The target is a TfoX/Sxy family protein from Alphaproteobacteria.

Target sequence: MGTSDSVKILAERVRAIIDKPTVVKRMFGGLTFMLNGNMLCCISTKGLMARVGAAAEADALTRPFATRCLGAGRPMAGFILVDHRGVASDTDLRIWVELALDYVGNLPPKKPKTRKTSPHKPEMTTRTSRKVS

Starting antibody Fv, with heavy (HC) and light (LC) chains each numbered sequentially: VH: DVQLQESGPSLVKPSQTLSLTCSVTGDSITDRASSWIRKFPGNRLEYMGFVKNEGNIIYNPSLKSRISITRDTSKNQYYLDLNSVTTEDTATYYCANGALEYWGQGTLVTVSA VL: DIVLTQSPATLSVTPGNSVSLSCRASQSVYKNLHWYQQKSHESPRLLIKYASTLESGIPSRFSGSGSGTDFTLSINSVETEDFGMYFCQQSFGPPTTFGGGTKLEIK

Here is the predicted structure of the unmutated complex.
């Protein structure tokens, strides 16, 4: 992986805050933390994309260096991009990660079907990336 | 240090537009949300709204079409226009950054015939 | 609108004693609840953000707790400069709203 040093450092800082099991995947142009199958946040060269949910967007946009995420030129409801300057302190980073945990932690899990023991098709919530270097 | 200072008239007649300026020093308003809050007699605070850039504007629905918050980033200033005022708009007006971390001193505006 | 109810309306305390101020939201605001102090002839001052995070430069005798609908601001060993008004503010649901305040006064 051609992950930059800044992305790896921020991802390690985020991992240190999260006390719940997460899976890290390469998605959304960066390293994405998944909580119970739902996107929590993504670290890229642009900084931190946090999934705070649509209700919390107005508050999030009052914060320094926070902007709406755009997908294909359209706003992505409930997603906030925070420039690296907005998460430079551990206090500010914790606020963003906890906003995302509050929203995403209350979402229904994305679970495999209840017939997982059948040869239907095994699903894995992989734990192969405990480190995302 | 970041400092915010309100300026404008202290007396406005009913039906006129209340116009206030917030001057900011010690930080750029370009990447920050810019807010107005007012405090009525009797200590009730009302958040009026914020502007950050085009497309990131939130107004309190109670003020609906009467309020406009604008800014001039080259002067590091932002502005409140409140149309069609009544005596019920008498309050101390504060400017603050969007996260309400830094507040101006406040300016009392009286609406009176 | 999300209503924030602060209690008590007035709290009389002798300096050196500890107090707790209550803020109750009409619906869950999760942790999007902030506390401000306003002394006579001053503008509001942010004390606690996001229920429990102490703002830089605020004395550690101030602390906040709670989530959802029930929040508490605690002042351990009140000092004479602490007297004034205290407001809670929610930022979860638009419009942003404030509580009616608690006046902290000398006993």
């Amino acid at each position: 992986m051609g992950t930059s040093d800044s992305v790896k450092i921020l991802a390690e800082r985020v991992r240190a805050i999260i006390d719940k099991p997460t899976v890290v995947k390469r998605m959304f142009g960066g390293l994405t933390f998944m909580l119970n199958g739902n996107m929590l946040c993504c670290i890229s060269t642009k900084g931190l994309m946090a999934r705070v949910g649509a209700a919390a967007e107005a508050d999030a946009l009052t914060r320094p260096f926070a902007t709406r995420c755009l997908g294909a030129g359209r706003p992505m409801a409930g997603f906030i991009l925070v420039d690296h300057r907005g998460v430079a302190s551990d206090t500010d980073l914790r606020i963003w990660v906890e906003l995302a945990l509050d929203y995403v932690g209350n979402l229904p899990p994305k679970k495999p079907k209840t017939r997982k023991t059948s040869p239907h098709k095994p699903e894995m919530t992989t734990r192969t990336s405990r480190k995302v270097s | 240090d970041v400092q915010l200072q309100e300026s404008g008239p202290s007396l406005v007649k009913p039906s006129q537009t209340l116009s206030l300026t917030c001057s900011v020093t010690g930080d750029s308003i370009t990447d920050r949300a810019s807010s107005w809050i007012r405090k009525f007699p009797g200590n009730r605070l009302e958040y009026m709204g914020f502007v950050k850039n085009e497309g990131n504007i939130i107004y309190n629905p109670s003020l609906k079409s009467r309020i406009s918050i604008t800014r001039d980033t080259s002067k590091n200033q932002y502005y409140l226009d409140l149309n069609s005022v009544t005596t019920e708009d008498t309050a101390t007006y504060y400017c603050a950054n969007g996260a309400l971390e830094y507040w101006g001193q406040g300016t009392l505006v009286t609406v009176s015939a | 609108d999300i209503v924030l109810t602060q209690s008590p309306a007035t709290l009389s305390v002798t300096p050196g004693n500890s107090v707790s101020l209550s803020c109750r939201a009409s619906q869950s605001v999760y942790k999007n609840l902030h506390w401000y102090q306003q002394k006579s002839h001053e503008s509001p001052r942010l004390l606690i953000k996001y229920a429990s995070t102490l703002e830089s430069g605020i004395p550690s005798r101030f602390s906040g707790s709670g989530s959802g609908t029930d929040f508490t601001l605690s002042i351990n060993s009140v000092e004479t400069e602490d007297f004034g008004m205290y407001f809670c503010q929610q930022s979860f649901g638009p419009p942003t709203t404030f509580g009616g305040g608690t006046k902290l006064e000398i006993k």

Every structure here is modeled and every binding effect is a prediction, with nothing measured.

What happens if HC Glu101 goes to Ser and LC Lys31 to Val?

Result: Computed binding goes down sharply, so the starting design remains the incumbent, the best so far. HC Glu101 forms a salt bridge with target Arg63, while LC Lys31 only grazes target Asp102. The variant cannot be placed reliably. Losing the bridge is the likelier cause, though the two substitutions are not separated.

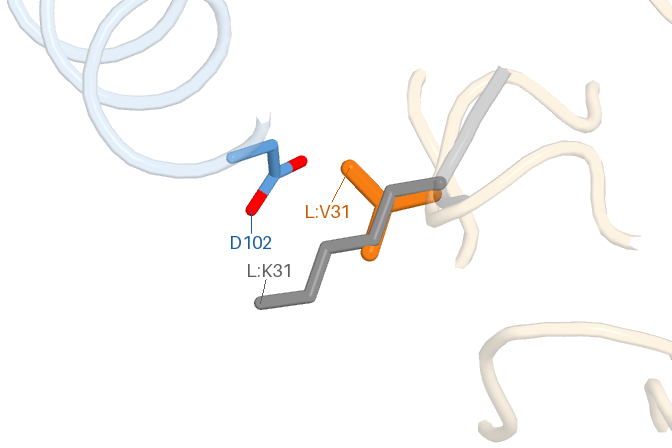
LC Lys31 to Val on the earlier pose near target Asp102, with the old side chain gray, the new orange and the target blue. Each close-up shows one of several predicted models, with close polar atoms joined by dashes; the discussion ignores those that don't recur across predictions.

How does LC Tyr30 to Leu fare in CDR-L1?

Result: Computed binding holds level, and Tyr stays. Both side chains merely brush target Asp102 and Asn106, so there seems little to lose. A new contact between LC Lys31 and Asp102 brings no clear benefit.

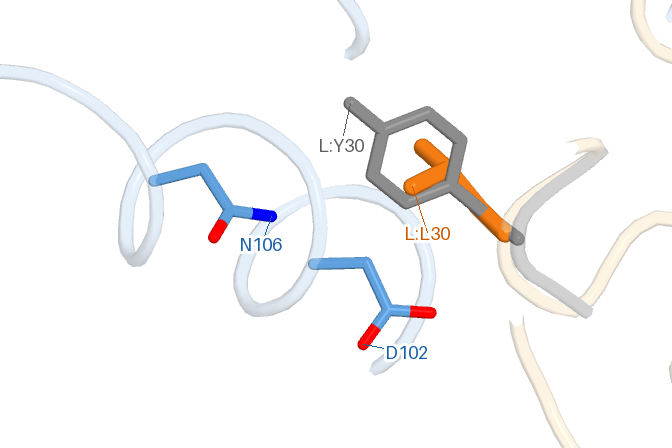
LC Tyr30 to Leu beside target Asp102 and Asn106.

What about LC Ser91 to Leu in CDR-L3?

Result: The variant is far inferior by the score and is dropped. Ser sits against target Asp59 and hydrogen bonds to it. With Leu, no dependable binding arrangement emerges, plausibly because it removes the hydroxyl and crowds a charged group with hydrocarbon.

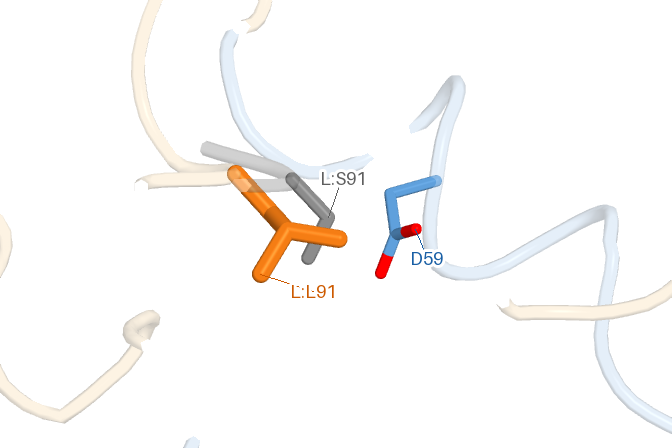
LC Ser91 to Leu beside target Asp59.

What does LC Tyr30 to Arg do?

Result: Computed binding goes up, and Arg joins the incumbent. A glancing contact becomes a salt bridge with Asp102 on a target helix, the probable source of the gain. Hydrogen bonds also shift elsewhere. HC Asp31 and Asn53 gain bonds to the target backbone and LC Asn32 to target Asp59, while HC Lys52 loses its backbone partners.

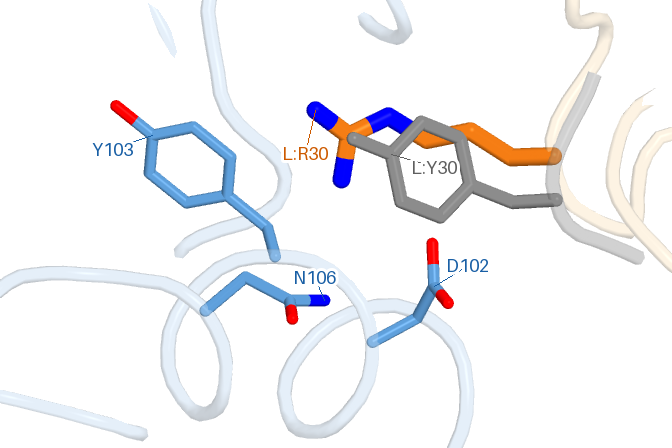
LC Tyr30 to Arg with target Asp102, Tyr103 and Asn106.

How does CDR-H2 respond to HC Asn53 to Phe?

Result: Phe is inferior by the score, so Asn stays. A hydrogen bond to the backbone of target Ala66 gives way to packing against Thr67, and HC Asp31 loses its backbone bond to target Phe65. The ring apparently cannot repay those polar losses.

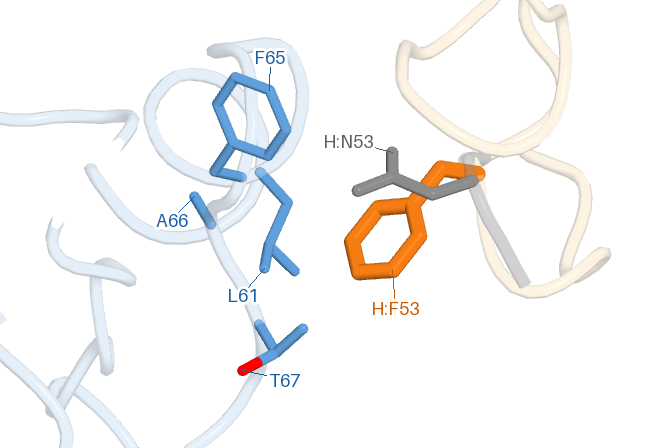
HC Asn53 to Phe with target Leu61, Phe65, Ala66 and Thr67.

And HC Arg32 to Tyr, in CDR-H1?

Result: Computed binding goes up, making this the new incumbent. Both residues rest against target Pro64, but an aromatic face may suit the proline ring better. HC Lys52 also regains hydrogen bonds to the backbone of target Leu61, Arg63 and Ala66, while HC Asn53 loses its bond to Ala66.

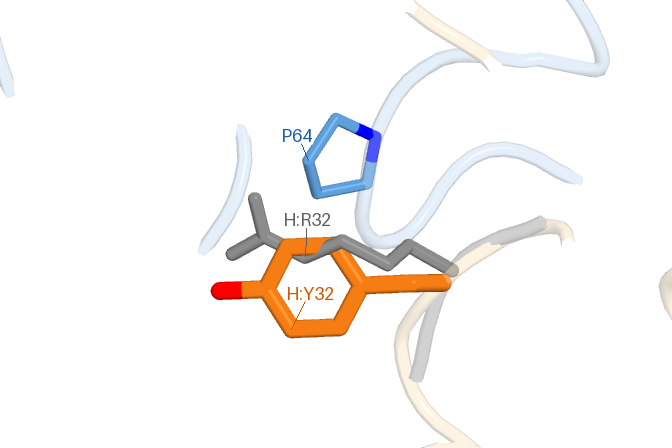
HC Arg32 to Tyr beside target Pro64.

What comes of LC Phe92 to Tyr?

Result: The score is essentially unchanged, and Phe stays. Either ring lies against target Ala55. The hydroxyl seems to add little, as does a new hydrogen bond from LC Arg30 to the backbone of target Asp102.

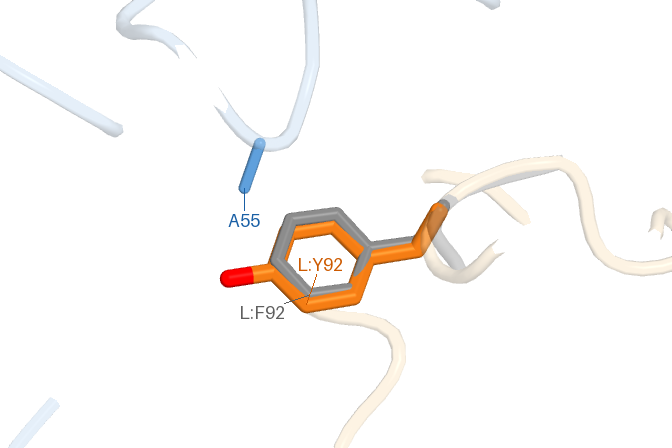
LC Phe92 to Tyr beside target Ala55.

How does LC Asn32 to Phe compare?

Result: It roughly ties with the incumbent and is not kept. Phe gives up a hydrogen bond to target Asp59 and instead packs against Ala56, Asp59 and Leu99, in what looks like an even trade.

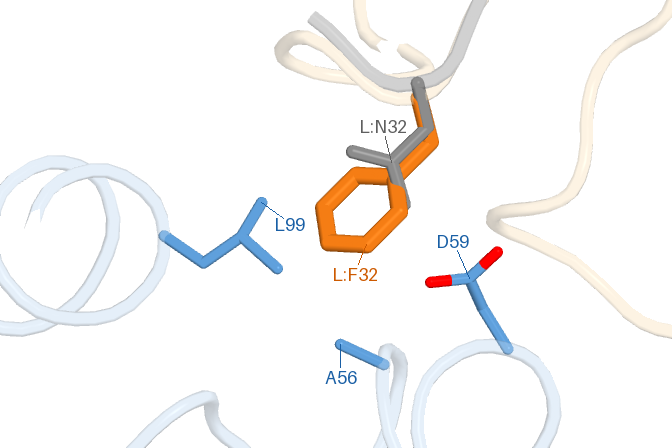
LC Asn32 to Phe with target Ala56, Asp59 and Leu99.

What follows from HC Ala33 to Val?

Result: Computed binding goes down, and Ala remains. Val still touches target Thr62, but HC Lys52 loses its bond to the backbone of target Arg63, and HC Ile58 leaves target Ala58. The branched side chain may push its neighbors out of position.

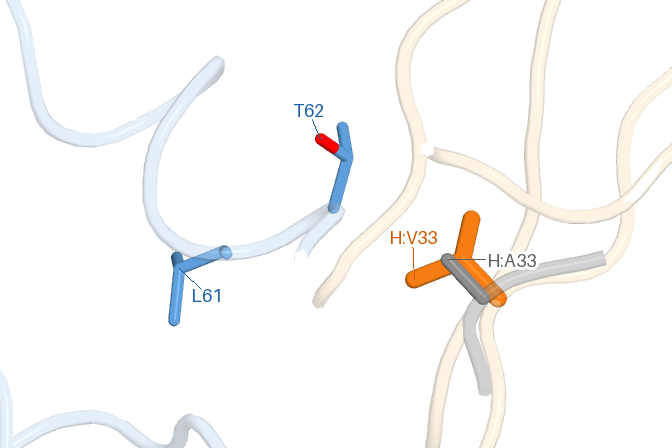
HC Ala33 to Val beside target Leu61 and Thr62.

What if one trial combines HC Tyr32 to Arg with HC Gly55 to Glu?

Result: Computed binding hardly moves, and neither is adopted. Arg keeps the contact with target Pro64 and adds Phe65. Glu loses the backbone hydrogen bond Gly makes to target Arg68 and finds no lasting partner, while HC Ile58 slips off target Ala58. Since Tyr beats Arg when tested alone, Glu may compensate, but the contacts do not show how.

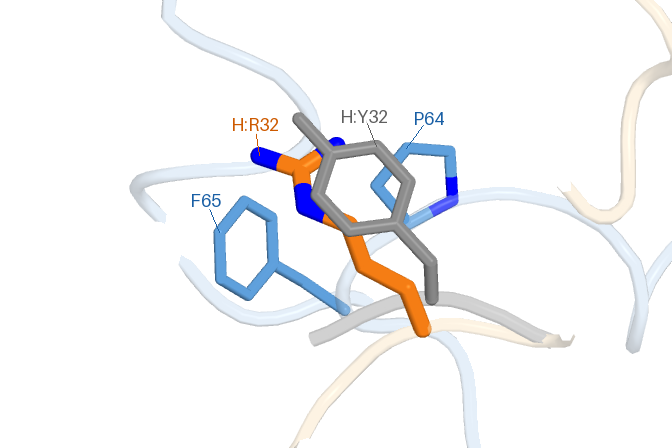
HC Tyr32 to Arg beside target Pro64 and Phe65.

Where does LC Asn32 to Ser land?

Result: About level by the score, leaving Asn in place. Ser preserves the hydrogen bond to target Asp59, so it probably does the same job. An added contact between LC Phe92 and target Ala56 makes no evident difference.

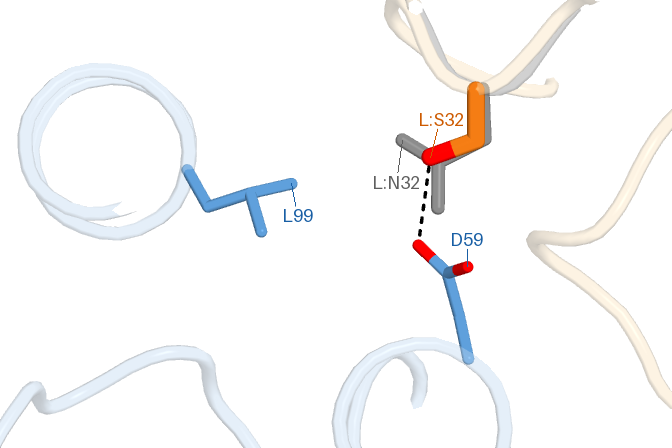
LC Asn32 to Ser with target Asp59 and Leu99.

What is the effect of LC Arg30 to Ser?

Result: Computed binding goes down, so Arg stays. Short, neutral Ser loses the salt bridge to target Asp102 and makes no stable contact, supporting a role for reach and charge. HC Ile58 also parts from target Ala58.

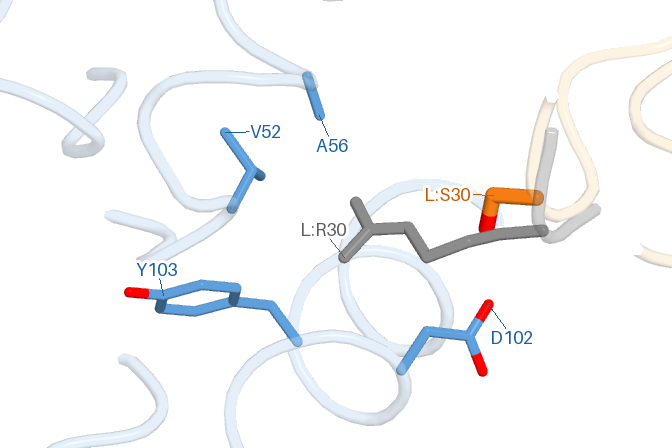
LC Arg30 to Ser with target Val52, Ala56, Asp102 and Tyr103.

How about HC Ile58 to Tyr?

Result: Tyr is inferior by the score and is set aside. Ile sits against target Ala58, whereas the larger ring finds no consistent contact, perhaps because it fits poorly. The backbone bond between HC Asp31 and target Phe65 disappears too.

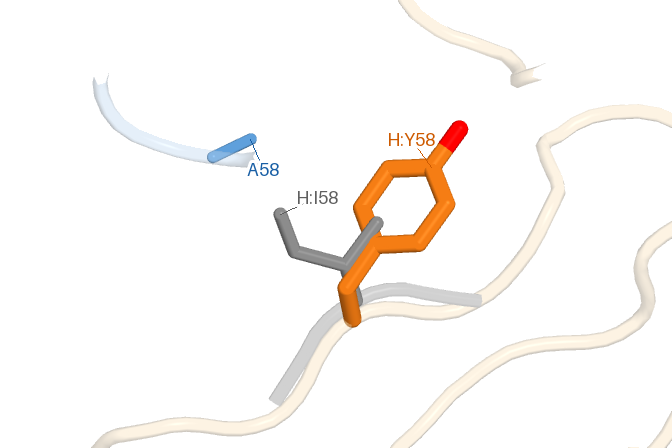
HC Ile58 to Tyr beside target Ala58.

What happens with LC Arg30 to Gly?

Result: Computed binding goes down steeply, and the incumbent stands. Gly removes the side chain that packs and pairs with target Asp102, and the modeled complex becomes uncertain. Extra loop flexibility could explain why it fares worse than Ser.

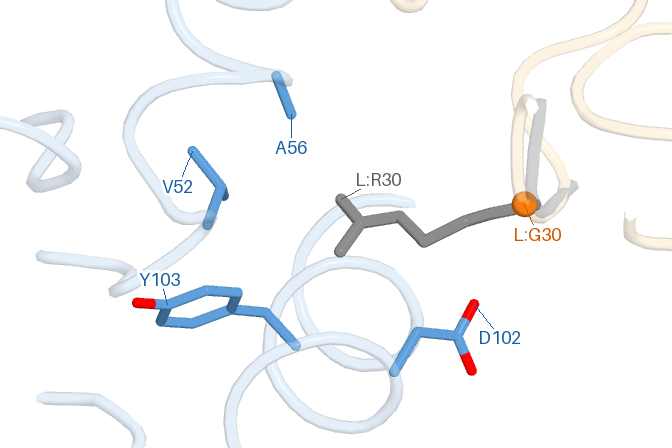
LC Arg30 to Gly with target Val52, Ala56, Asp102 and Tyr103.

How do LC Tyr50 to Gln and LC Phe92 to Trp perform together?

Result: The pair is far inferior by the score and is discarded. LC Tyr50, in CDR-L2, hydrogen bonds to target Asp59 and packs against it, Arg63, Ile95 and Leu99. LC Phe92 touches target Ala55. The variant has no trustworthy placement. Losing Tyr is the stronger suspect, but the bulk of Trp could contribute.

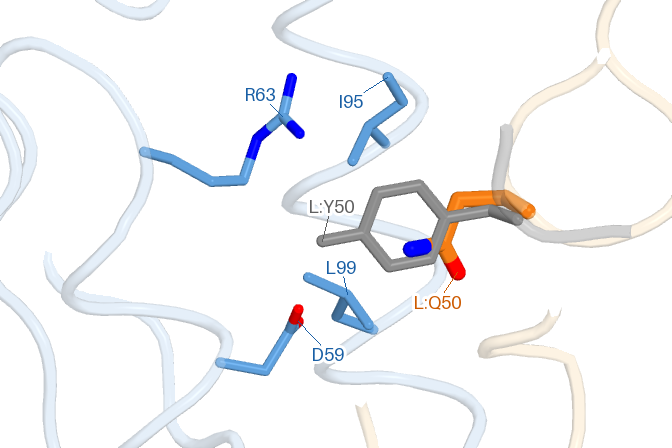
LC Tyr50 to Gln on the earlier pose, with target Asp59, Arg63, Ile95 and Leu99.

What about HC Asn56 to Asp together with LC Asn32 to Tyr?

Result: Computed binding goes up greatly, and both enter the incumbent. HC Asp56 turns a hydrogen bond with target Arg68 into a salt bridge and touches Leu61. LC Tyr32 trades a hydrogen bond to target Asp59 for packing against Ala56, Asp59 and Leu99, and LC Tyr50 gains a hydrogen bond to target Arg63. Charge pairing and broader packing may both help, but this trial cannot divide the credit.

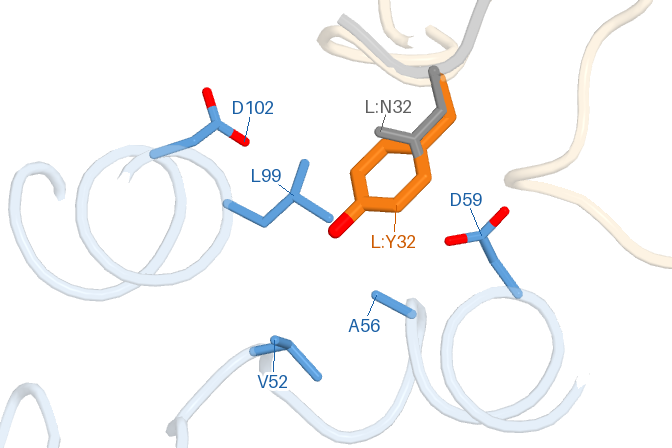
LC Asn32 to Tyr with target Val52, Ala56, Asp59, Leu99 and Asp102.

What does HC Asp56 to Tyr change?

Result: Computed binding stays about the same, and Asp is retained. Tyr keeps the contact with target Leu61 and lies against Arg68 in place of the salt bridge. HC Asp31 loses a salt bridge to target Arg85, and LC Tyr50 its hydrogen bond to target Arg63. Ring packing may offset these losses, so a negative charge here appears optional.

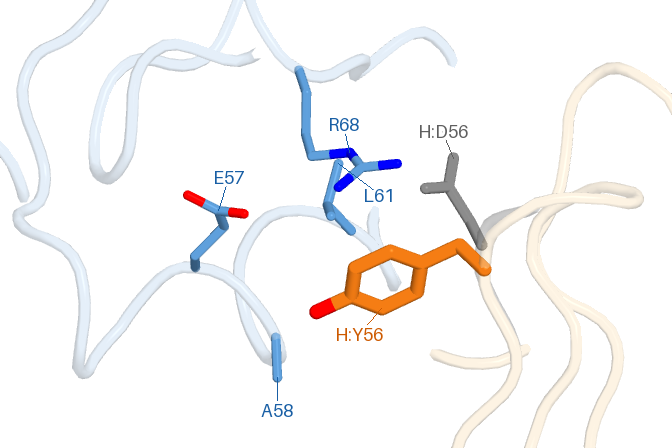
HC Asp56 to Tyr with target Glu57, Ala58, Leu61 and Arg68.

The best design overall carries HC Arg32 to Tyr, HC Asn56 to Asp, LC Tyr30 to Arg and LC Asn32 to Tyr. It is far superior to the start by the score, and its interface is modeled with confidence.

Final sequence: VH: DVQLQESGPSLVKPSQTLSLTCSVTGDSITDYASSWIRKFPGNRLEYMGFVKNEGDIIYNPSLKSRISITRDTSKNQYYLDLNSVTTEDTATYYCANGALEYWGQGTLVTVSA VL: DIVLTQSPATLSVTPGNSVSLSCRASQSVRKYLHWYQQKSHESPRLLIKYASTLESGIPSRFSGSGSGTDFTLSINSVETEDFGMYFCQQSFGPPTTFGGGTKLEIK

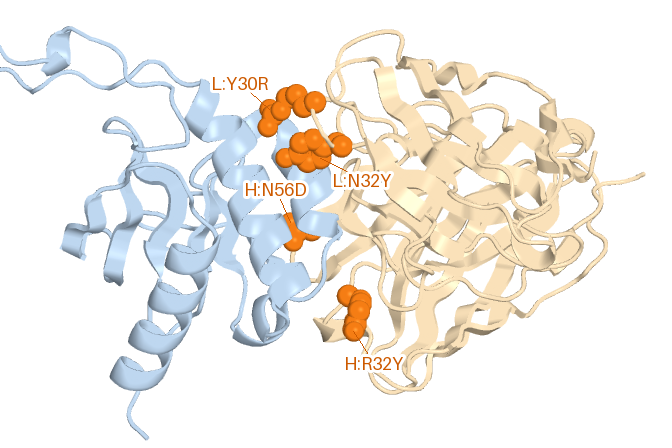
The final complex, with the target pale blue, the binder pale orange and substituted side chains as orange spheres.

For this target, the predictions favor a long, positive side chain at LC position 30 to reach target Asp102, and a small hydrogen bond donor at LC 91 for target Asp59. They favor Tyr at HC 32 against target Pro64, compact Ala at HC 33 beside Thr62, Ile at HC 58 against Ala58, and polar Asn over Phe at HC 53. Tyr at LC 32 does well when paired with either Asp or Tyr at HC 56, facing target Arg68.

The modeled interface also rests on HC Lys52 bonding to the target backbone, HC Glu101 pairing with target Arg63, and LC Tyr50 spanning target Asp59, Arg63, Ile95 and Leu99, though none is tested alone. The predictions argue for keeping these, and against adding bulk at LC 91, HC 33 or HC 58 or shortening LC Arg30 to Ser or Gly.